The target is precorrin-2 dehydrogenase from Gammaproteobacteria.

Target sequence: MTALYPLALKLTHKKVLIVGAGKVALRKLTGLLDTGAEITVVSPEILPEIQKITQIKIIERPFESEDVKGFHIIYAATNQPAVNDSVAQNIEDWQWFDDTANPQTSSFYTPAVVRVDGLVVAISTENKDPVRAKSVKQKLTDFLLGSIKS

Starting nanobody, numbered sequentially along the chain: EVQLVESGGGLVQPGGSLRLSCAASGRTSIIYLMAWFRQAPGQEREFVAGIFARSGTTLYADSVRGRFTNSRDNSKNTLYLQMNSLRAEDTAVYYCAALPVSPDFDLSSDKLYLYWGQGTLVTVSS

Computed backbone of the complex, before any changes:
């Protein structure tokens, strides 16, 4: 496995599609809400927590192959592998794609991310130790929050 | 530190309107998300509305969607809650809260918010 290259992306006016609207989709969505991205969520069922959010486009139906057109970043975040595979089959090379259930087809990963005190800190084990990434994220969050309380 | 001070509470008849304000001061650049919560006597504190500090993206509890509007003044560190079509069940102490770190999920959980105001009482009664 080759090394991953970390980036900080400017997402203002960039179009992001999230296929799926369960807890995995909610985690991806939550990280994007303060970025200025133009977010669309498509799923036949939408979590109430996602329904609360304004200024995102919600399409409450199954994914259709034409849905990927014009999006810069696409997440396949359903619990149905056939739907996720259909998304992967319809993307173009210039579109950045993450299949949350099948990382082998992804062209990028989202690391564990902390946003605090004007910092954005990304923590990645390059998918080798997600438990460690989560633990380090929590410790770093606690440390950085302690610094701003003083 | 971030300090939050609410104002604008009072007594109003059903169907009436009130506008709450939350003035933020101190190190306000650290704020990621601001929210309104409310607590009626003997009840758990519940989420009302939220707004992301940079994008302005808003969220609303189902019970207030379409009746309440959350907004910020661009030139001030002040959060507003415009409350229209008020009902008896809207009676509560309303709290302003601020979250200085990106959460993993459920933005409506009061356990995520670090900074809190002292609250302002809204009473909806005939």

All structures and binding effects here are computer predictions, not measurements.

The starting nanobody is the template until a design improves on it. What happens with tyrosine in place of its Phe52, a CDR2 residue resting against the target's Leu33 and Asp34? Predicted binding is much weaker. Tyrosine keeps the same neighbors, so the contacts do not explain the loss, though its hydroxyl may lack a partner in this template.

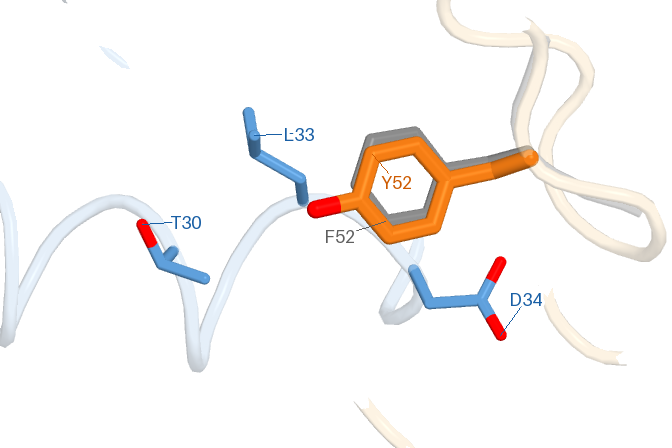
Tyrosine (orange) in place of Phe52 (gray), with the target's Thr30, Leu33 and Asp34 (blue). These views use one predicted model apiece and draw its polar contacts as dashes; some don't hold up in repeat predictions, and the text doesn't count them.

What about lysine in place of Gly56, which grazes the target's Gln55 from CDR2? Predicted binding is essentially unchanged, so the template stays. Lysine also only grazes Gln55 and probably points into solvent.

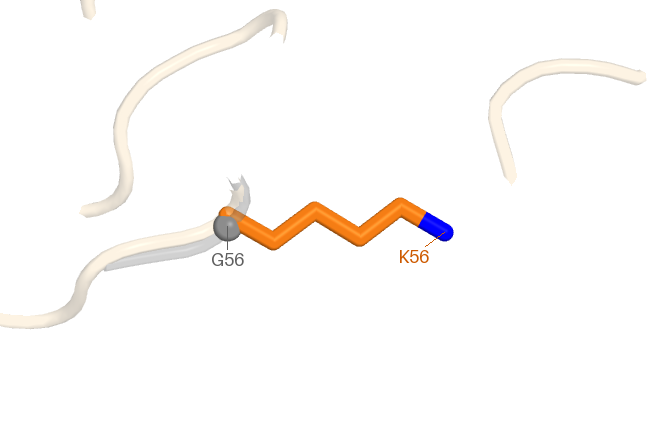
Lysine in place of Gly56, with no target residue close enough to draw.

How does a design fare with serine in place of Thr58 and leucine in place of Val101? Thr58 hydrogen-bonds to the target's Thr54 and Gln55, while Val101, in CDR3, meets the target's Val116 and Leu145. The predicted effect is negative. Serine keeps only the backbone bonds, and although leucine retains valine's partners, the binder's Ile30 leaves the target's Ile148. Either replacement could be responsible.

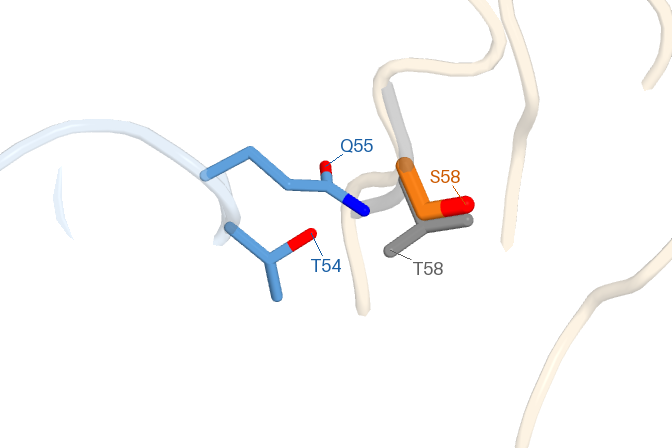
Serine in place of Thr58, with the target's Thr54 and Gln55.

Leu59 lies against the target's Lys52 and Ile53, and Asp104 forms a salt bridge with the target's Lys137. What follows from isoleucine in place of Leu59 and glutamate in place of Asp104? The pair is predicted to destabilize the complex. Both keep their partners, leaving the loss unexplained by contacts.

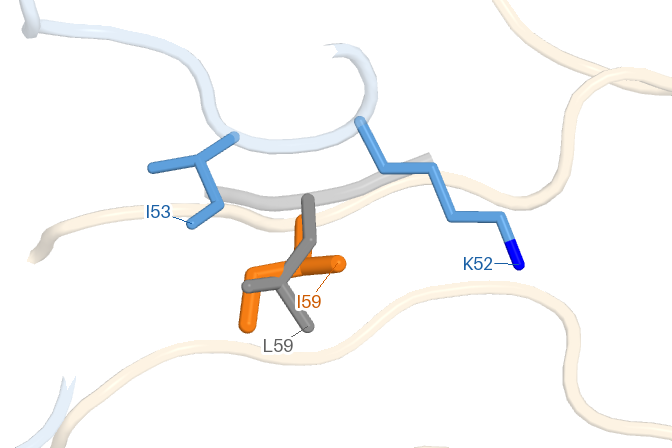
Isoleucine in place of Leu59, with the target's Lys52 and Ile53.

Ser102, in CDR3, hydrogen-bonds to the backbone of the target's Arg115. What does aspartate in place of Ser102 do, along with threonine in place of Asp104, the partner of the target's Lys137? Predicted binding is weaker. Asp102 gains a salt bridge to Arg115 but loses the backbone bonds, and Thr104 cannot pair charges with Lys137. The new bridge apparently does not cover these losses.

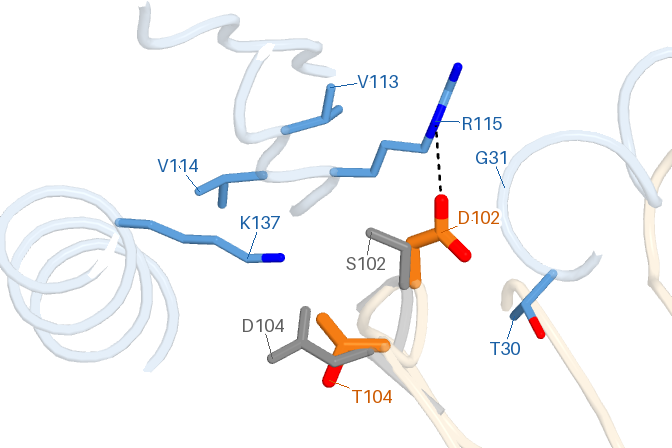
Aspartate and threonine in place of Ser102 and Asp104, with target residues including Arg115 and Lys137.

What if tyrosine in place of Phe52 comes with arginine in place of Ser55? Both original residues contact the target's Leu33 and Asp34, the serine through hydrogen bonds. The predicted effect is negative. Arginine reaches the target's Thr12, Thr35 and Gly36 but gives up serine's side-chain bonds. Since tyrosine alone does poorly in this template, arginine cannot be singled out.

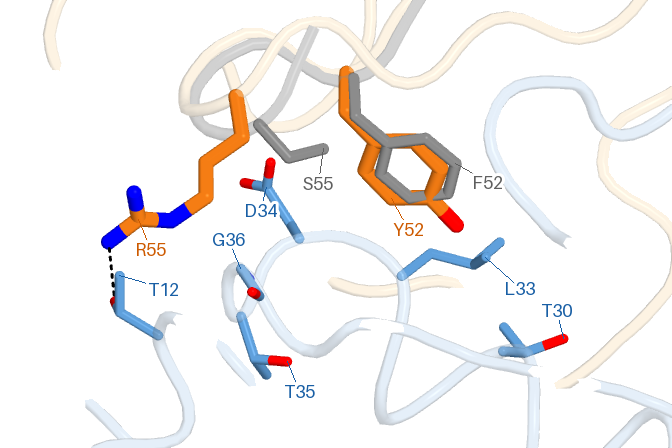
Arginine and tyrosine in place of Ser55 and Phe52, with target residues including Thr12, Leu33 and Asp34.

In CDR3, Pro100 rests on the target's Ile148, and Leu107 skims the target's Thr30 and Leu33. What comes of methionine in place of Pro100 and valine in place of Leu107? Predicted binding is far weaker. The binder cannot be placed reliably, so new contacts are unknown. Losing proline's rigidity may contribute.

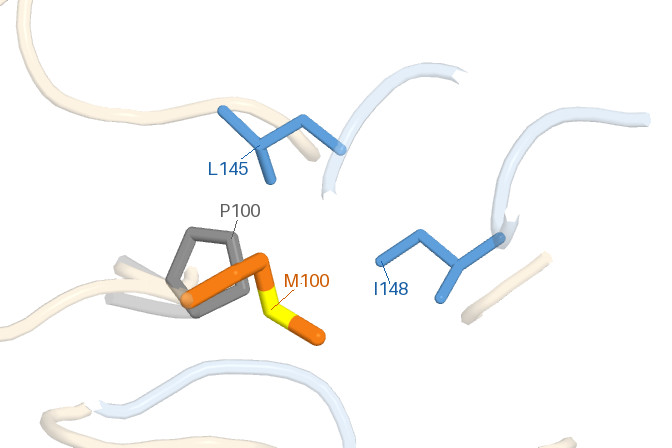
Methionine in place of Pro100, with the target's Leu145 and Ile148.

Tyr32, in CDR1, lies against the target's Asp34 and Arg115, while Gly56 grazes the target's Gln55. How do valine in place of Tyr32 and proline in place of Gly56 fare? They are predicted to destabilize the complex. Valine hardly reaches tyrosine's partners, and the binder's Ser55, Arg65 and Ser102 lose hydrogen bonds. The missing ring or a stiffened CDR2 could be the cause.

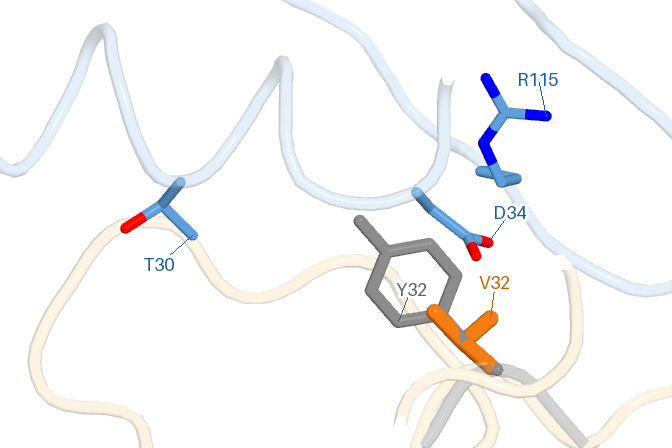
Valine in place of Tyr32, with the target's Thr30, Asp34 and Arg115.

What about aspartate in place of Ser102, which bonds to the target's Arg115, together with tryptophan in place of Tyr115, a CDR3 residue brushing the target's Ile148? Predicted binding is weaker. Tryptophan settles against Ile148, but Asp102 makes neither backbone bonds nor a salt bridge with Arg115. Both aspartate designs lose those bonds, suggesting that they matter.

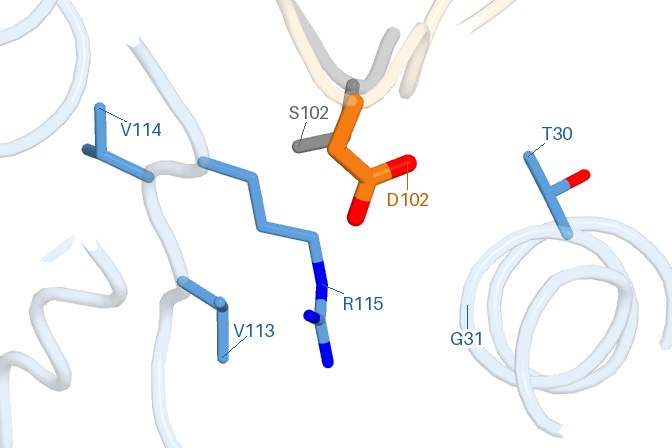
Aspartate in place of Ser102, with the target's Thr30, Gly31, Val113, Val114 and Arg115.

Ser55 hydrogen-bonds to the target's Leu33 and Asp34. What is the effect of alanine in place of Ser55? The predicted effect is neutral, and the template stays. Alanine still touches Asp34 and bonds to it through the backbone, so the hydroxyl seems dispensable.

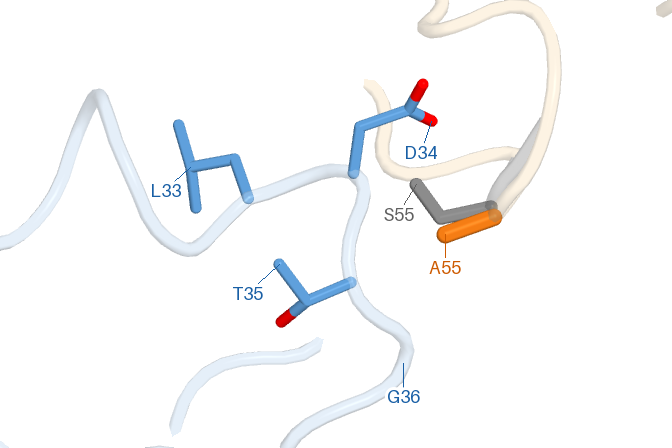
Alanine in place of Ser55, with the target's Leu33, Asp34, Thr35 and Gly36.

What results from glycine in place of Tyr32, the neighbor of the target's Asp34 and Arg115? The predicted effect is negative. Glycine only brushes Asp34, and the binder's Ser102 loses its bonds to Arg115. The ring probably both fills space and supports CDR3.

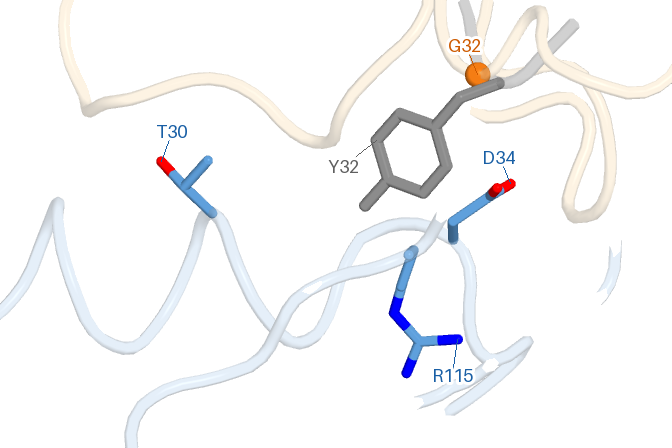
Glycine in place of Tyr32, with the target's Thr30, Asp34 and Arg115.

And tryptophan in place of Tyr32, beside the same target residues? This is predicted to destabilize the complex. Tryptophan keeps Arg115 but loses Asp34, and the binder's Ile30 leaves the target's Ile148. With the smaller residues also faring poorly, the site seems to need a particular fit.

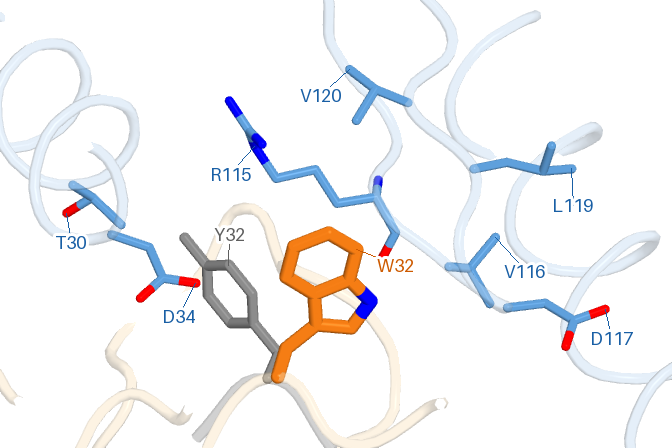
Tryptophan in place of Tyr32, with target residues including Asp34, Arg115 and Val116.

How does glycine in place of Pro100, which rests on the target's Ile148, perform alone? Predicted binding is weaker. The Ile148 contact disappears and the binder's Ser102 loses a bond to the target's Arg115, despite gains elsewhere. Proline likely supplies both a nonpolar surface and a well-held loop.

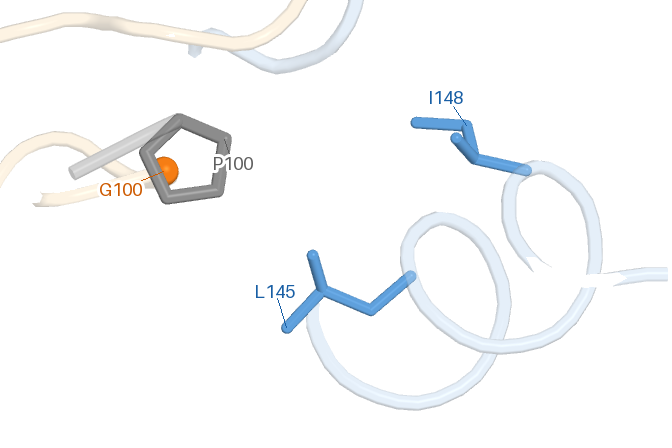
Glycine in place of Pro100, with the target's Leu145 and Ile148.

In CDR2, Thr57 hydrogen-bonds to the backbone of the target's Leu33, and Thr58 to the target's Thr54 and Gln55. What happens with valine in place of Thr57 and leucine in place of Thr58? Predicted binding is stronger, and this design becomes the template. Valine nestles against Leu33, while leucine lies along Thr54 and keeps the backbone bonds. Nonpolar contact may be worth more here than hydroxyl bonds, though neither replacement is tested alone.

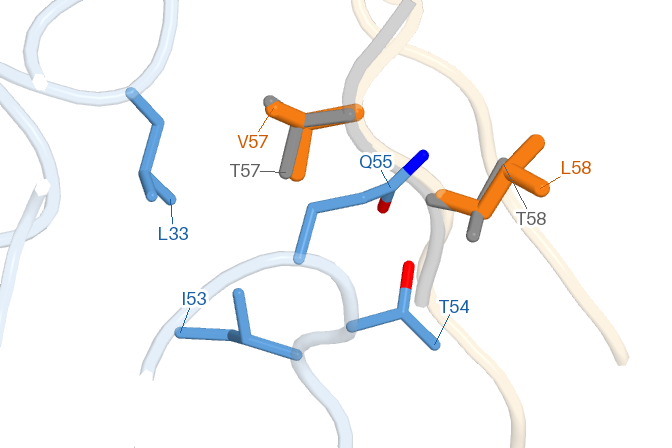
Leucine and valine in place of Thr58 and Thr57, with the target's Leu33, Ile53, Thr54 and Gln55.

Tyr32 now contacts the target's Arg115, and Leu58 the target's Thr54 and Gln55. What do phenylalanine in place of Tyr32 and aspartate in place of Leu58 bring? The predicted effect is strongly negative. Phenylalanine touches both Arg115 and Asp34, and aspartate adds hydrogen bonds to Thr54 and Gln55. Partly burying a charge at position 58 may be costly, but the missing tyrosine hydroxyl could also matter.

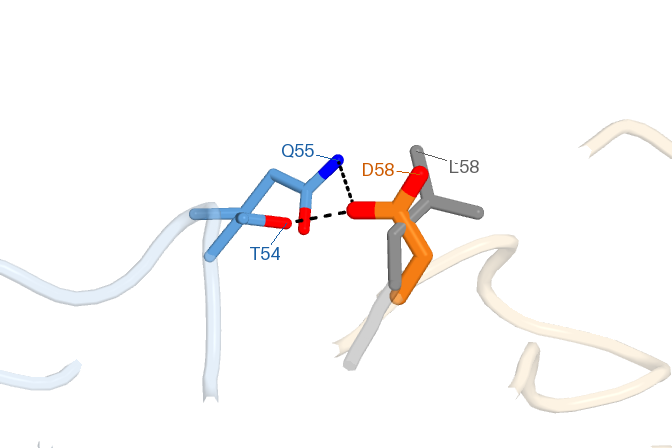
Aspartate in place of Leu58, with the target's Thr54 and Gln55.

Asp106, in CDR3, sits near the target's Glu49, which is also negatively charged. What does tyrosine in place of Asp106 do? It is predicted to stabilize the complex and joins the template. The ring lies against the target's Leu26 and Glu49, probably relieving repulsion while covering nonpolar surface.

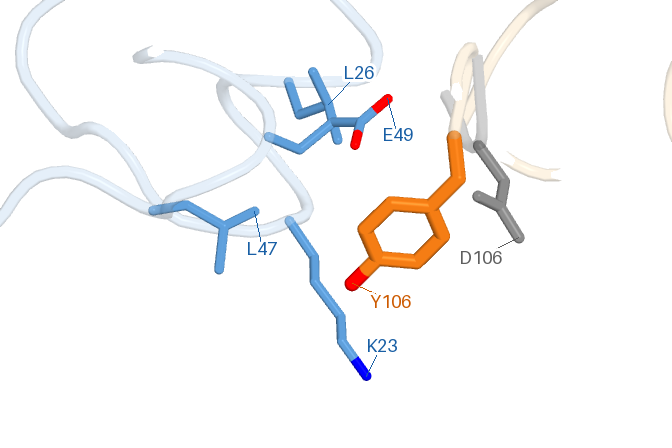
Tyrosine in place of Asp106, with the target's Lys23, Leu26, Leu47 and Glu49.

Phe52 rests against the target's Leu33 and Asp34, and Phe105, in CDR3, skims the target's Arg27 and Thr30. What follows from tyrosine in place of Phe52 with glycine in place of Phe105? Predicted binding is stronger, and both are kept. Tyr52 now hydrogen-bonds to the backbone of Thr30, Gly105 bonds to Thr30 through its own backbone, and the binder's Tyr106 reaches the target's Leu47. Removing the Phe105 ring may let the once unfavorable tyrosine find a partner, although the earlier template changes could also contribute.

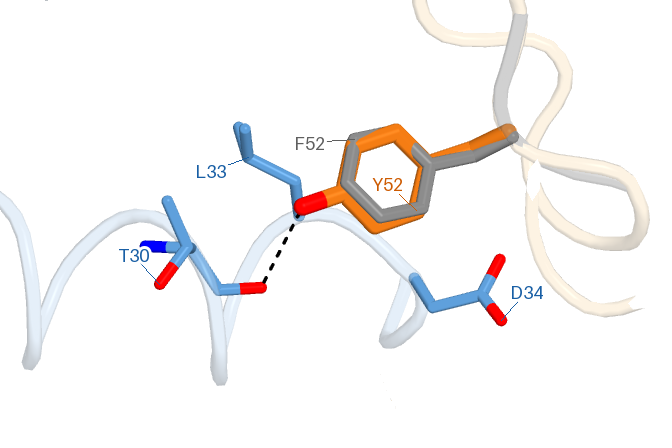
Tyrosine in place of Phe52, with the target's Thr30, Leu33 and Asp34.

This design is the best overall, with predicted binding far stronger than at the start and a confidently modelled interface. It carries Tyr52, Val57, Leu58, Gly105 and Tyr106: EVQLVESGGGLVQPGGSLRLSCAASGRTSIIYLMAWFRQAPGQEREFVAGIYARSGVLLYADSVRGRFTNSRDNSKNTLYLQMNSLRAEDTAVYYCAALPVSPDGYLSSDKLYLYWGQGTLVTVSS

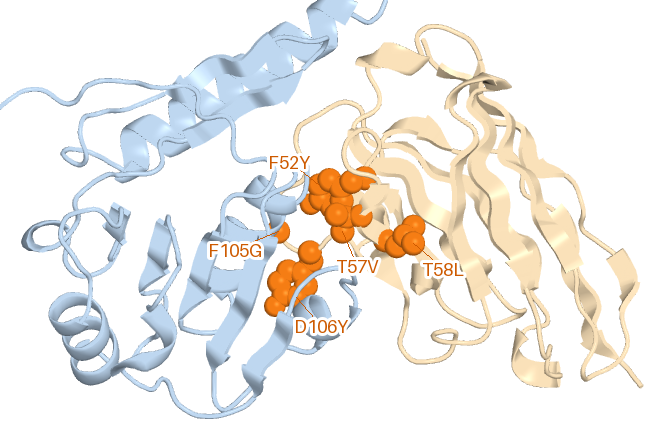
The final complex, with the target pale blue, the binder pale orange and the changed side chains as orange spheres.

The predictions favor a binder that covers this target's nonpolar patches while bonding to its exposed backbone. In CDR2, that means nonpolar residues at 57 and 58, taken together, near the target's Leu33 and Thr54, with the backbone bonds at 58 intact. Position 55 accepts alanine, and 56 accepts lysine. In CDR1, Tyr32 is preferred beside the target's Arg115.

In CDR3, the predictions favor Pro100 and Val101 against the patch around the target's Leu145, Ser102 along the backbone of the target's Arg115, Asp104 facing the target's Lys137, and tyrosine at 106 by the target's Leu26 and Glu49. Tyrosine at 52 is favored only in the later template, alongside Gly105.

They argue against a negative charge beside the target's Glu49, a much smaller or larger residue at binder position 32, and the loss of Pro100. Aspartate at 58 or 102 is also suspect, though neither is tested alone.